# Nanobody mutants against a Desulfobacterales antitoxin subunit

Target, a toxin-antitoxin system antitoxin subunit from Desulfobacterales: MSDLIKENFQKILQSLEMIKKRFETIKTPDDFVLSNEGITLLDSISMRLQVVGELLKKIDKHDNTFLNQYPSIEWQQIMRLRDIISHHYDSIDNEIVFDICTNHITKLETAIREILN

Starting nanobody binder (both chains are numbered sequentially): QVQLQESGGGLVQAGGSLRLSCVASGRTDSIEMMVWFRQAPGKERKFVAAILGSMTFYAESVKGRFTISRDNAKNTVHLQMNSLKPEDTAVYYCHSLLRDSSESYWGKGTQVTVSS

The predicted pose of the binder on its target:
Amino acid sequence: MSDLIKENFQKILQSLEMIKKRFETIKTPDDFVLSNEGITLLDSISMRLQVVGELLKKIDKHDNTFLNQYPSIEWQQIMRLRDIISHHYDSIDNEIVFDICTNHITKLETAIREILN
Amino acid sequence: QVQLQESGGGLVQAGGSLRLSCVASGRTDSIEMMVWFRQAPGKERKFVAAILGSMTFYAESVKGRFTISRDNAKNTVHLQMNSLKPEDTAVYYCHSLLRDSSESYWGKGTQVTVSS
């Protein structure tokens, strides 16, 4: 594994940890939109999700066969996800971000830790 | 262009089940994401479930009760709705987003009515 690929995966893990920490106080999707604190958390988590997608794009551009070694993860969809939601589905952003934080972050984190190990 | 046609709606008692289908035709190979929305009378259209590749996403109010799935061979997306509640009563719309485009398409909707 090249140093660039390893470095970018390490940055992805840092972003996933930031997402998990910022999500700690959110109990329902409405918590993201009912207060200024919630809105700030939604914006900051959304920015981290964008960074994750861009780092994956850098890995794929550097070696377009690397991610194919791990077919259990939907890498192409993850790369595209934040752009799709913000472009077409902004009014449901809190519901989808809540679901990502609840149901998708840990699986991605575990997979990346195994790739780096 | 993409055309979407929903089916499977109807009247069901609380606790019952329905299976919605959305059949896509036209440029179906360019569809990237399929989404179910619902709209109750006098309310805003709300997200229900989405599928992107094999990744699935659910509104918190339906998680554990509804399952979205995709049959690429038939260009069909399904929404299996179990443990239905009166608050699930709405018109359910299928929506598609095309890859590499800002274009998106809506179905005409199918009515789901859950009686107590």

All structures and effects here are computed, by comparing predicted interfaces, rather than measured.

## 1. S54D and Y58F

In the binder's CDR2, Ser54 hydrogen-bonds to target Glu74 through both side chain and backbone, while Tyr58 grazes target Glu95 and Asp99. Do S54D and Y58F make predicted binding stronger or weaker?

Much weaker, so the starting design remains the running best. The mutant has no reliable pose. Asp54 could repel the acidic Glu74, but the two mutations cannot be separated here.

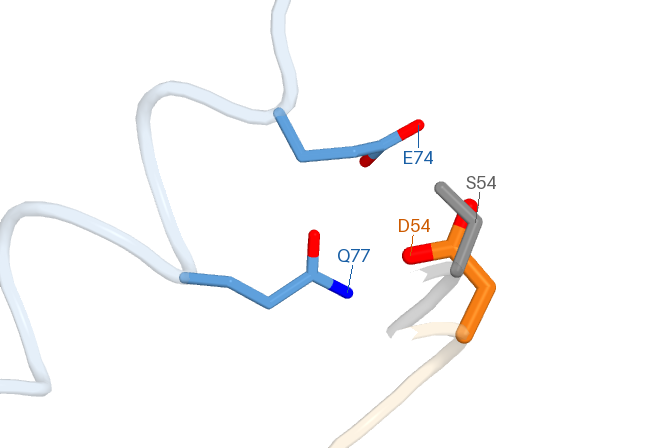
S54D near target Glu74 and Gln77, with the old side chain gray, the new one orange and target residues blue. These views use one predicted model apiece and draw its polar contacts as dashes; the text counts only contacts that most of the models share.

## 2. A59P

Binder Ala59, in CDR2, just brushes target Glu95. Would A59P be worth keeping?

No, predicted binding declines sharply, and no convincing complex forms. So faint a contact explains little. The site may need a small residue that leaves the neighboring backbone undisturbed.

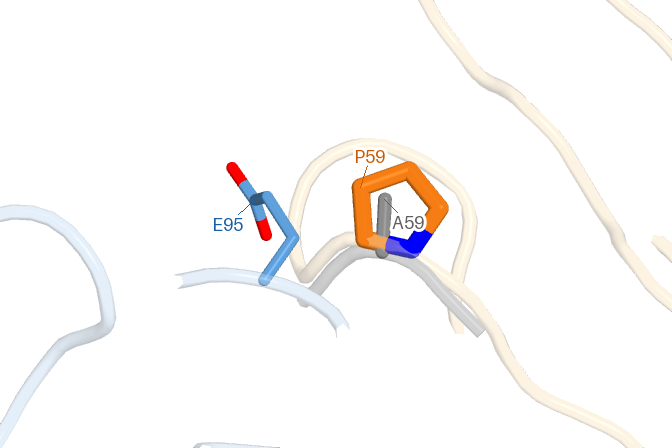
A59P beside target Glu95.

## 3. F57Y and S102D

Binder Phe57, in CDR2, rests against target Leu81, Ile96, Ile100 and His104. Ser102, in CDR3, lightly touches target His87. With F57Y and S102D, is the binder expected to hold on more firmly?

No, far less firmly, and its placement becomes uncertain. A hydroxyl may suit that largely hydrophobic patch poorly, though this pair alone cannot show which mutation is responsible.

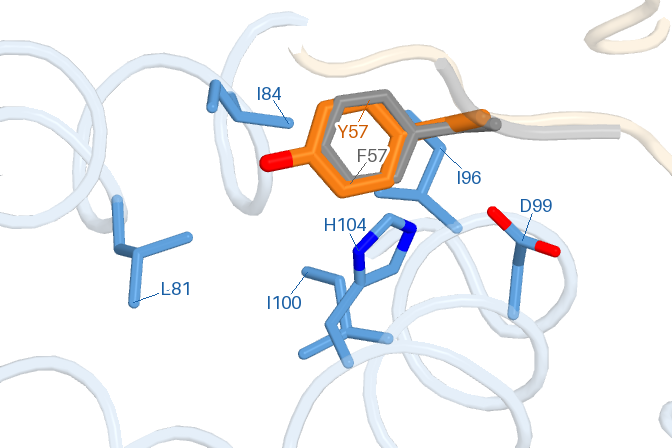
F57Y among target Leu81, Ile96, Ile100 and His104.

## 4. H95Y

Binder His95, at the base of CDR3, has no consistent contact with the target. Is H95Y a predicted gain, loss or wash?

A large loss, with no dependable pose. The contacts do not explain it, although a larger ring might crowd its surroundings.

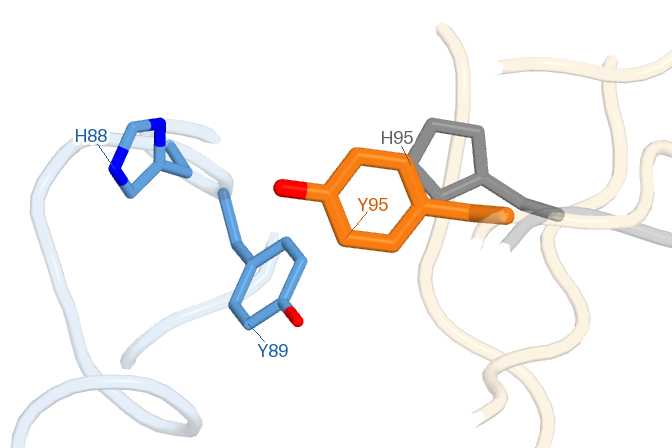
H95Y near target His88 and Tyr89.

## 5. F57Y

Binder Phe57 sits against target Leu81, Ile96, Ile100 and His104. If F57Y is the only difference from the running best, does predicted binding stay the same?

No, it drops steeply, and again the pose is unreliable. This mutation alone could therefore account for mutant 3. Tyrosine adds just a hydroxyl, which suggests a snug site with neither room nor a suitable partner for it.

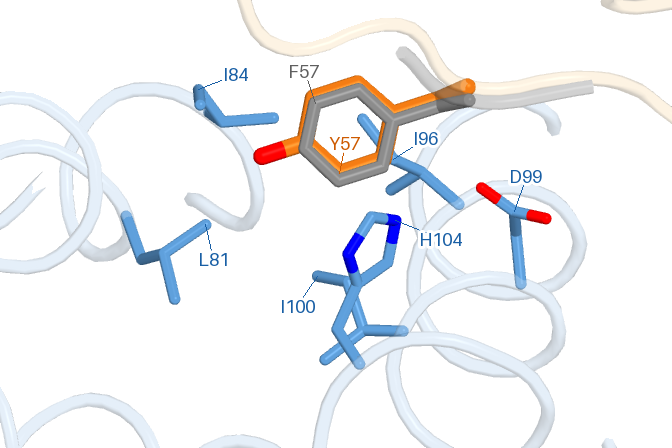
F57Y with target Leu81, Ile96, Ile100 and His104.

## 6. F57K

F57K puts a flexible, positively charged side chain where the binder's ring meets the same four target residues. Is modelled binding stronger or weaker?

Far weaker, with no credible docking. Lysine probably cannot reproduce the ring's flat packing, and burying a charge among leucine and isoleucines is costly.

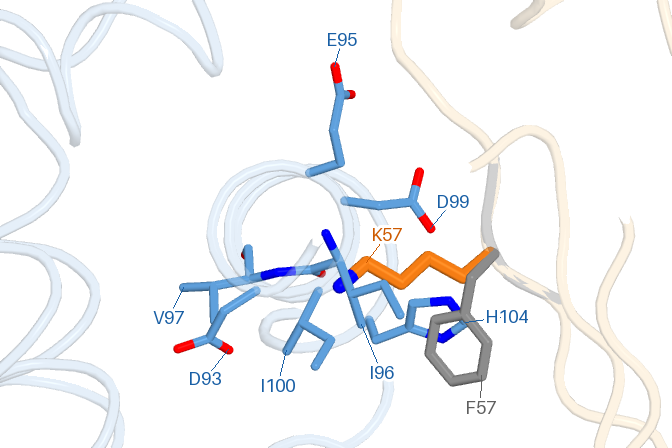
F57K laid onto the earlier design's pose, near target Glu95, Ile96, Asp99, Ile100 and His104.

## 7. L97Y

Binder Leu97, in CDR3, leans on target His88. Is L97Y worth adopting?

Yes, predicted binding improves, and this mutant becomes the running best. Tyr97 keeps His88 and also reaches target Ser91. Binder Ser101 gains a backbone hydrogen bond to His88, while binder Met55 and Ala59 settle against target Gln77 and Glu95, respectively. Binder Phe47 loses target Ile92, and Ser54 loses its backbone bond to target Glu74. A broad ring with a polar tip plausibly covers this histidine and serine surface better than leucine does.

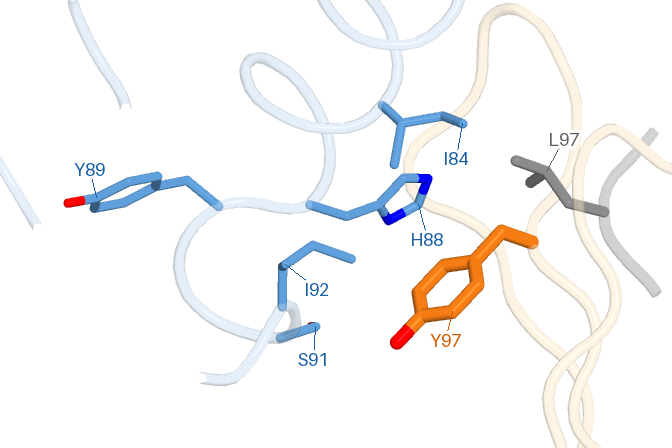
L97Y among target Ile84, His88, Tyr89, Ser91 and Ile92.

## 8. M55L

Binder Met55, in CDR2, now lies against target Glu74, Gln77 and His104. Would M55L give a firmer predicted hold?

No, about as firm as before, so the running best keeps methionine. Leu55 retains only the Glu74 contact. The other two apparently contribute little, and either hydrophobic side chain serves.

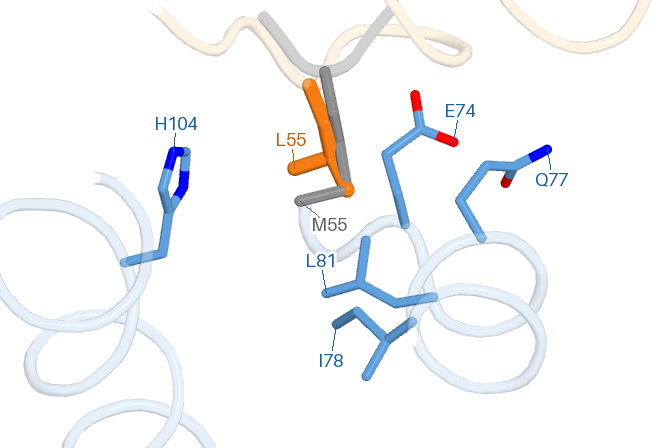
M55L near target Glu74, Gln77 and His104.

## 9. S54D

Binder Ser54 still donates a hydrogen bond to target Glu74. Is S54D on its own a computed gain, loss or wash?

A heavy loss. Asp54 presses against Glu74 without that bond, bringing two negative charges together, and binder Ala59 slips off target Glu95. Trading a hydrogen bond for repulsion is the likely cause, and it may explain mutant 1 too.

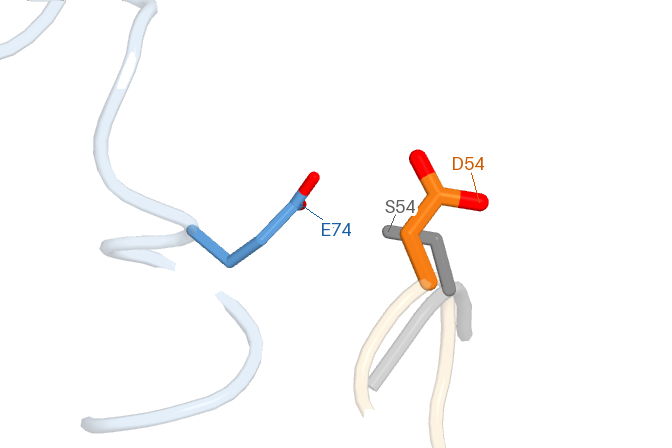
S54D next to target Glu74.

## 10. F57L

Binder Phe57 still contacts target Leu81, Ile96, Ile100 and His104. With only F57L changed, would predicted binding hold steady?

No, it falls a long way, leaving no trustworthy pose. Leucine is hydrophobic, so that property is evidently not enough. Together with tyrosine and lysine, it suggests that the site needs phenylalanine's size and flat, nonpolar shape.

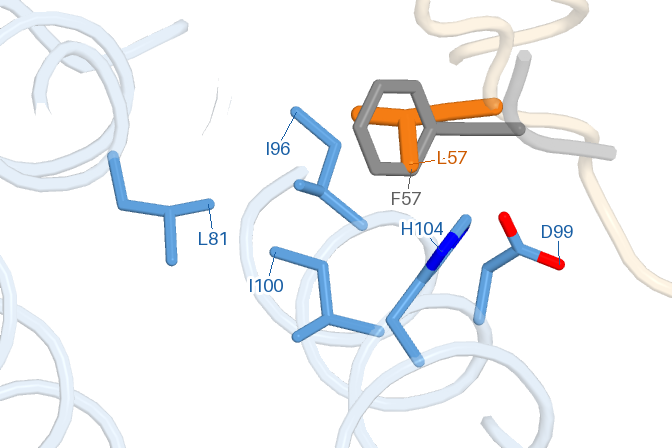
F57L among target Leu81, Ile96, Ile100 and His104.

## 11. Y97T and R99D

In the binder's CDR3, Tyr97 covers target His88 and Ser91, and Arg99 grazes target Arg80. Do Y97T and R99D strengthen or weaken predicted binding?

They weaken it greatly, and the binder finds no clear position. Aspartate might seem a good partner for Arg80, but threonine also removes a useful ring. Either mutation could be at fault.

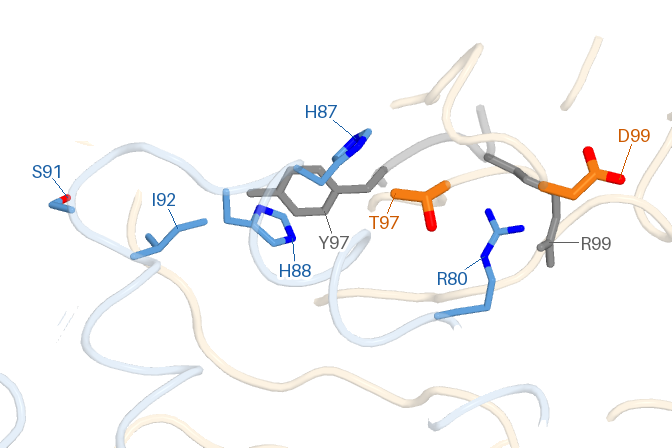
Y97T and R99D near target Arg80, His88 and Ser91.

## 12. S54Y and R99D

Binder Ser54 hydrogen-bonds to target Glu74, and binder Arg99 is marginally in touch with target Arg80. Are S54Y and R99D worth keeping?

No, predicted binding is far poorer and the pose is unresolved. Tyrosine's hydroxyl sits much farther from the backbone than serine's, so it may miss Glu74. R99D could also contribute.

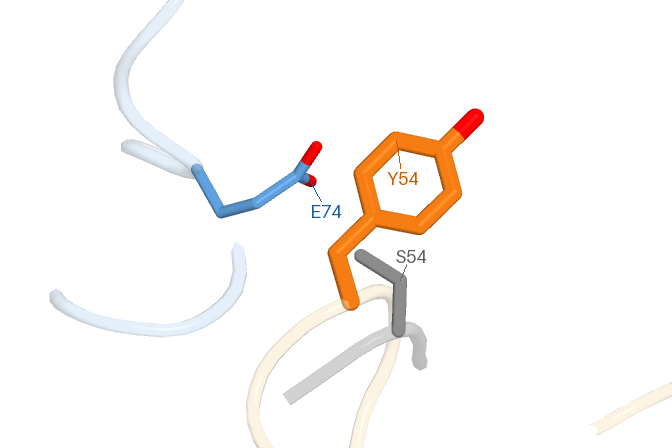
S54Y beside target Glu74.

## 13. A59Y

In the running best, binder Ala59 nestles against target Glu95. Is A59Y expected to tighten the hold?

No, it loosens it greatly, and no reliable complex emerges. With proline and tyrosine both unfavorable, the site probably has little tolerance for added bulk or altered geometry.

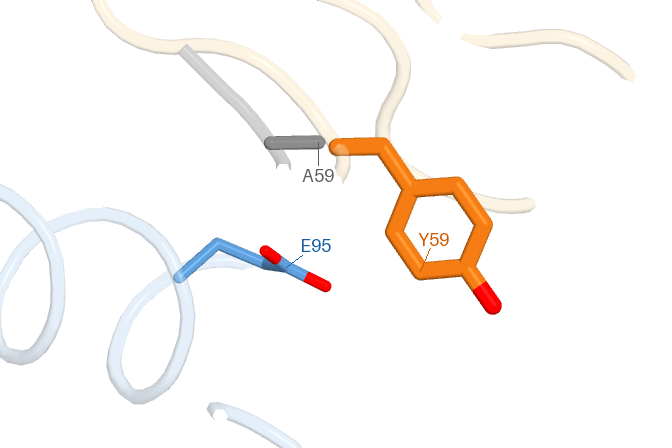
A59Y next to target Glu95.

## 14. F57L and Y97M

Binder Phe57 meets target Leu81, Ile96, Ile100 and His104, and binder Tyr97 meets target His88 and Ser91. Are F57L and Y97M a predicted gain, loss or wash?

A large loss, without a settled pose. F57L does that much by itself, so this mutant says little about methionine at 97.

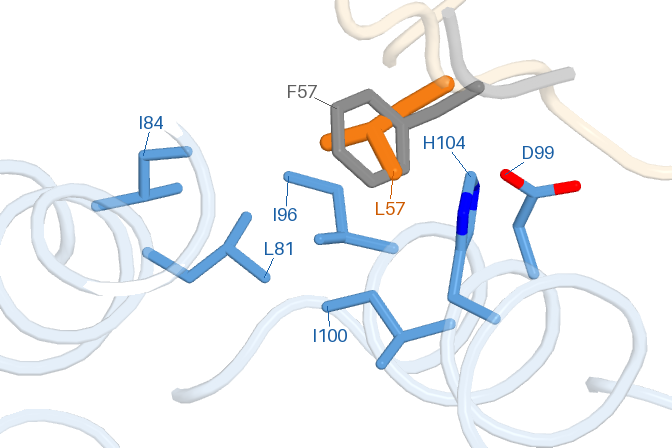
F57L near target Leu81, Ile96, Ile100 and His104.

## 15. S104N

Binder Ser104, in CDR3, makes no lasting target contact. If S104N is the sole change, does predicted binding remain the same?

No, it rises greatly, giving a new running best that also carries L97Y. Asn104 only skims target His88. Elsewhere, binder framework residue Phe37 gains packing on target Tyr89 and Ile92, and Phe47 regains Ile92. Binder Glu32, Leu52 and Met55 lose target Ile84, Leu81 and Gln77, respectively. Asparagine's own contact cannot explain so large a gain. It may shape CDR3 so that the framework rings sit closer to the target.

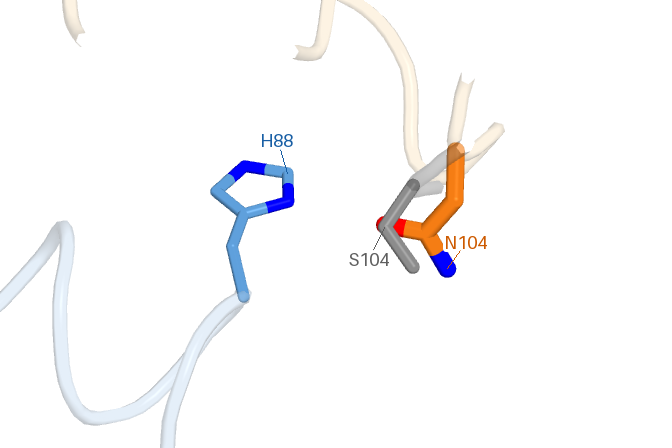
S104N near target His88.

## 16. G53S and R99D

Binder Gly53, in CDR2, brushes target Glu74 and Gln77, while binder Arg99 now lies close to the like-charged target Arg80. With G53S and R99D, is predicted binding stronger or weaker?

Much weaker, with no convincing pose, even though a repulsion should disappear. The loop may need glycine's flexibility. However, all three mutants containing R99D fare badly, and none tests it alone.

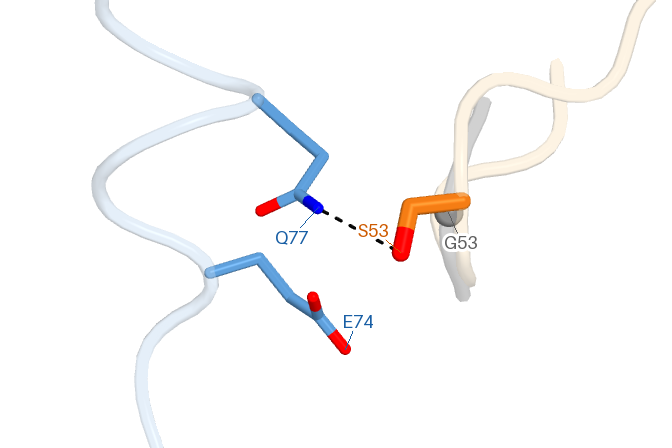
G53S near target Glu74 and Gln77.

## 17. E32F and Y97L

Binder Glu32, in CDR1, forms a salt bridge with target Arg80. Binder Tyr97 now contacts target Ile84, His88 and Tyr89. Would E32F and Y97L be worth adopting?

No, predicted binding declines severely. Phe32 lies on Arg80 and Ile84 but cannot form the salt bridge, and Leu97 touches only target His87. Binder Met33 and Val35 lose target Tyr89, and Met55 loses target Ile78. Losing the charge pair and the tyrosine ring probably both matter, in unknown shares.

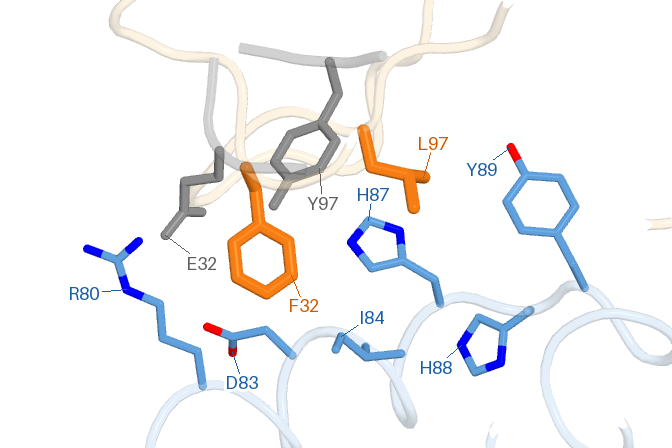
Y97L and E32F near target Arg80, Ile84, His87, His88 and Tyr89.

## 18. M55L and T56P

Binder Met55 now touches target Glu74, Ile78 and His104, and its neighbor Thr56 makes a backbone hydrogen bond to that histidine. Would M55L and T56P give a firmer predicted hold?

Yes, and both mutations enter the running best. Leu55 keeps Glu74 and His104, and Pro56 preserves the backbone bond. Binder Asp100 gains a salt bridge to target Arg80. Binder Glu32 and Leu52 regain target Ile84 and Leu81, respectively, while Tyr97 leaves Ile84. Proline may stiffen CDR2 in a suitable shape. M55L alone was neutral, but that was before S104N, so the credit remains uncertain.

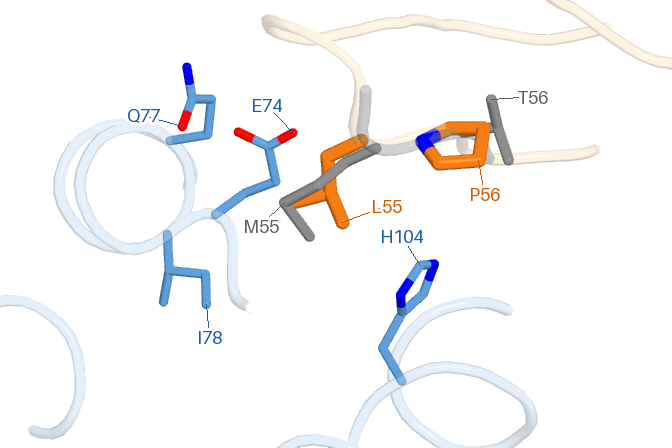
M55L and T56P near target Glu74, Gln77, Ile78 and His104.

## 19. V35I and Y58F

Binder Val35, in CDR1, rests on target Tyr89, and binder Tyr58 makes a backbone hydrogen bond to target Asp99. Are V35I and Y58F a computed gain, loss or wash?

A loss, so neither is kept. Ile35 leaves Tyr89 and only grazes target Ile92, while Phe58 loses the bond and just brushes target Glu95 and Asp99. Phenylalanine has the same backbone as tyrosine, so the lost bond suggests a small shift in position, which either mutation could cause.

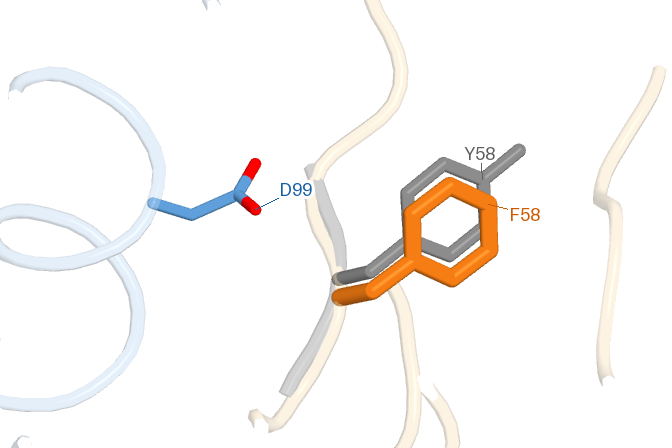
Y58F beside target Asp99.

## What this target wants from a binder

The best design overall is mutant 18, carrying M55L, T56P, L97Y and S104N. Its interface is confidently modelled, and it is predicted to bind far better than the starting design.

Final sequence: QVQLQESGGGLVQAGGSLRLSCVASGRTDSIEMMVWFRQAPGKERKFVAAILGSLPFYAESVKGRFTISRDNAKNTVHLQMNSLKPEDTAVYYCHSYLRDSSENYWGKGTQVTVSS

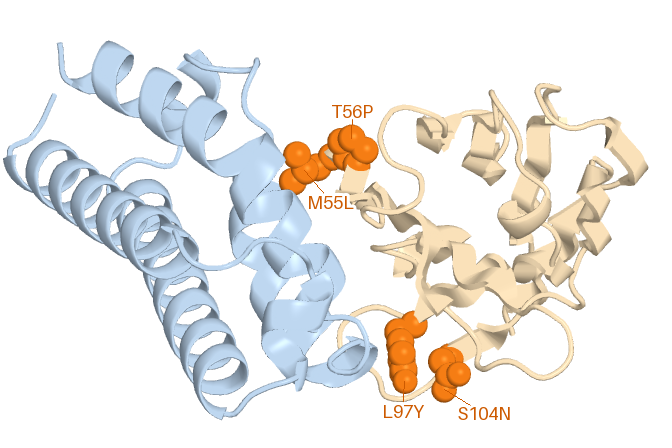
The final complex, with the target pale blue, the binder pale orange and side chains that differ from the start as orange spheres.

The predictions favor nonpolar packing on the target's helices. Binder Phe57 is central, covering target Leu81, Ile96, Ile100 and His104, and none of its tested replacements serves. Binder Met33, Val35, Phe37, Phe47 and Leu52 extend the packing across target Ile84, Ile85, Tyr89 and Ile92. In CDR3, the predictions favor Tyr97 against target His88 and Tyr89, His95 hydrogen-bonded to that tyrosine, and Asn104, whose benefit appears indirect.

Around this core, they favor matched polar partners: binder Ser54 for target Glu74, and the acidic binder Glu32 and Asp100 for target Arg80. The binder's Leu55 and Pro56 work as a pair beside target His104.

They disfavor an acid at binder position 54, tyrosine at 95, and proline or tyrosine in place of Ala59. Mutations at binder positions 32, 35, 53, 58, 99 and 102 appear only in unfavorable pairs, so their individual effects remain open.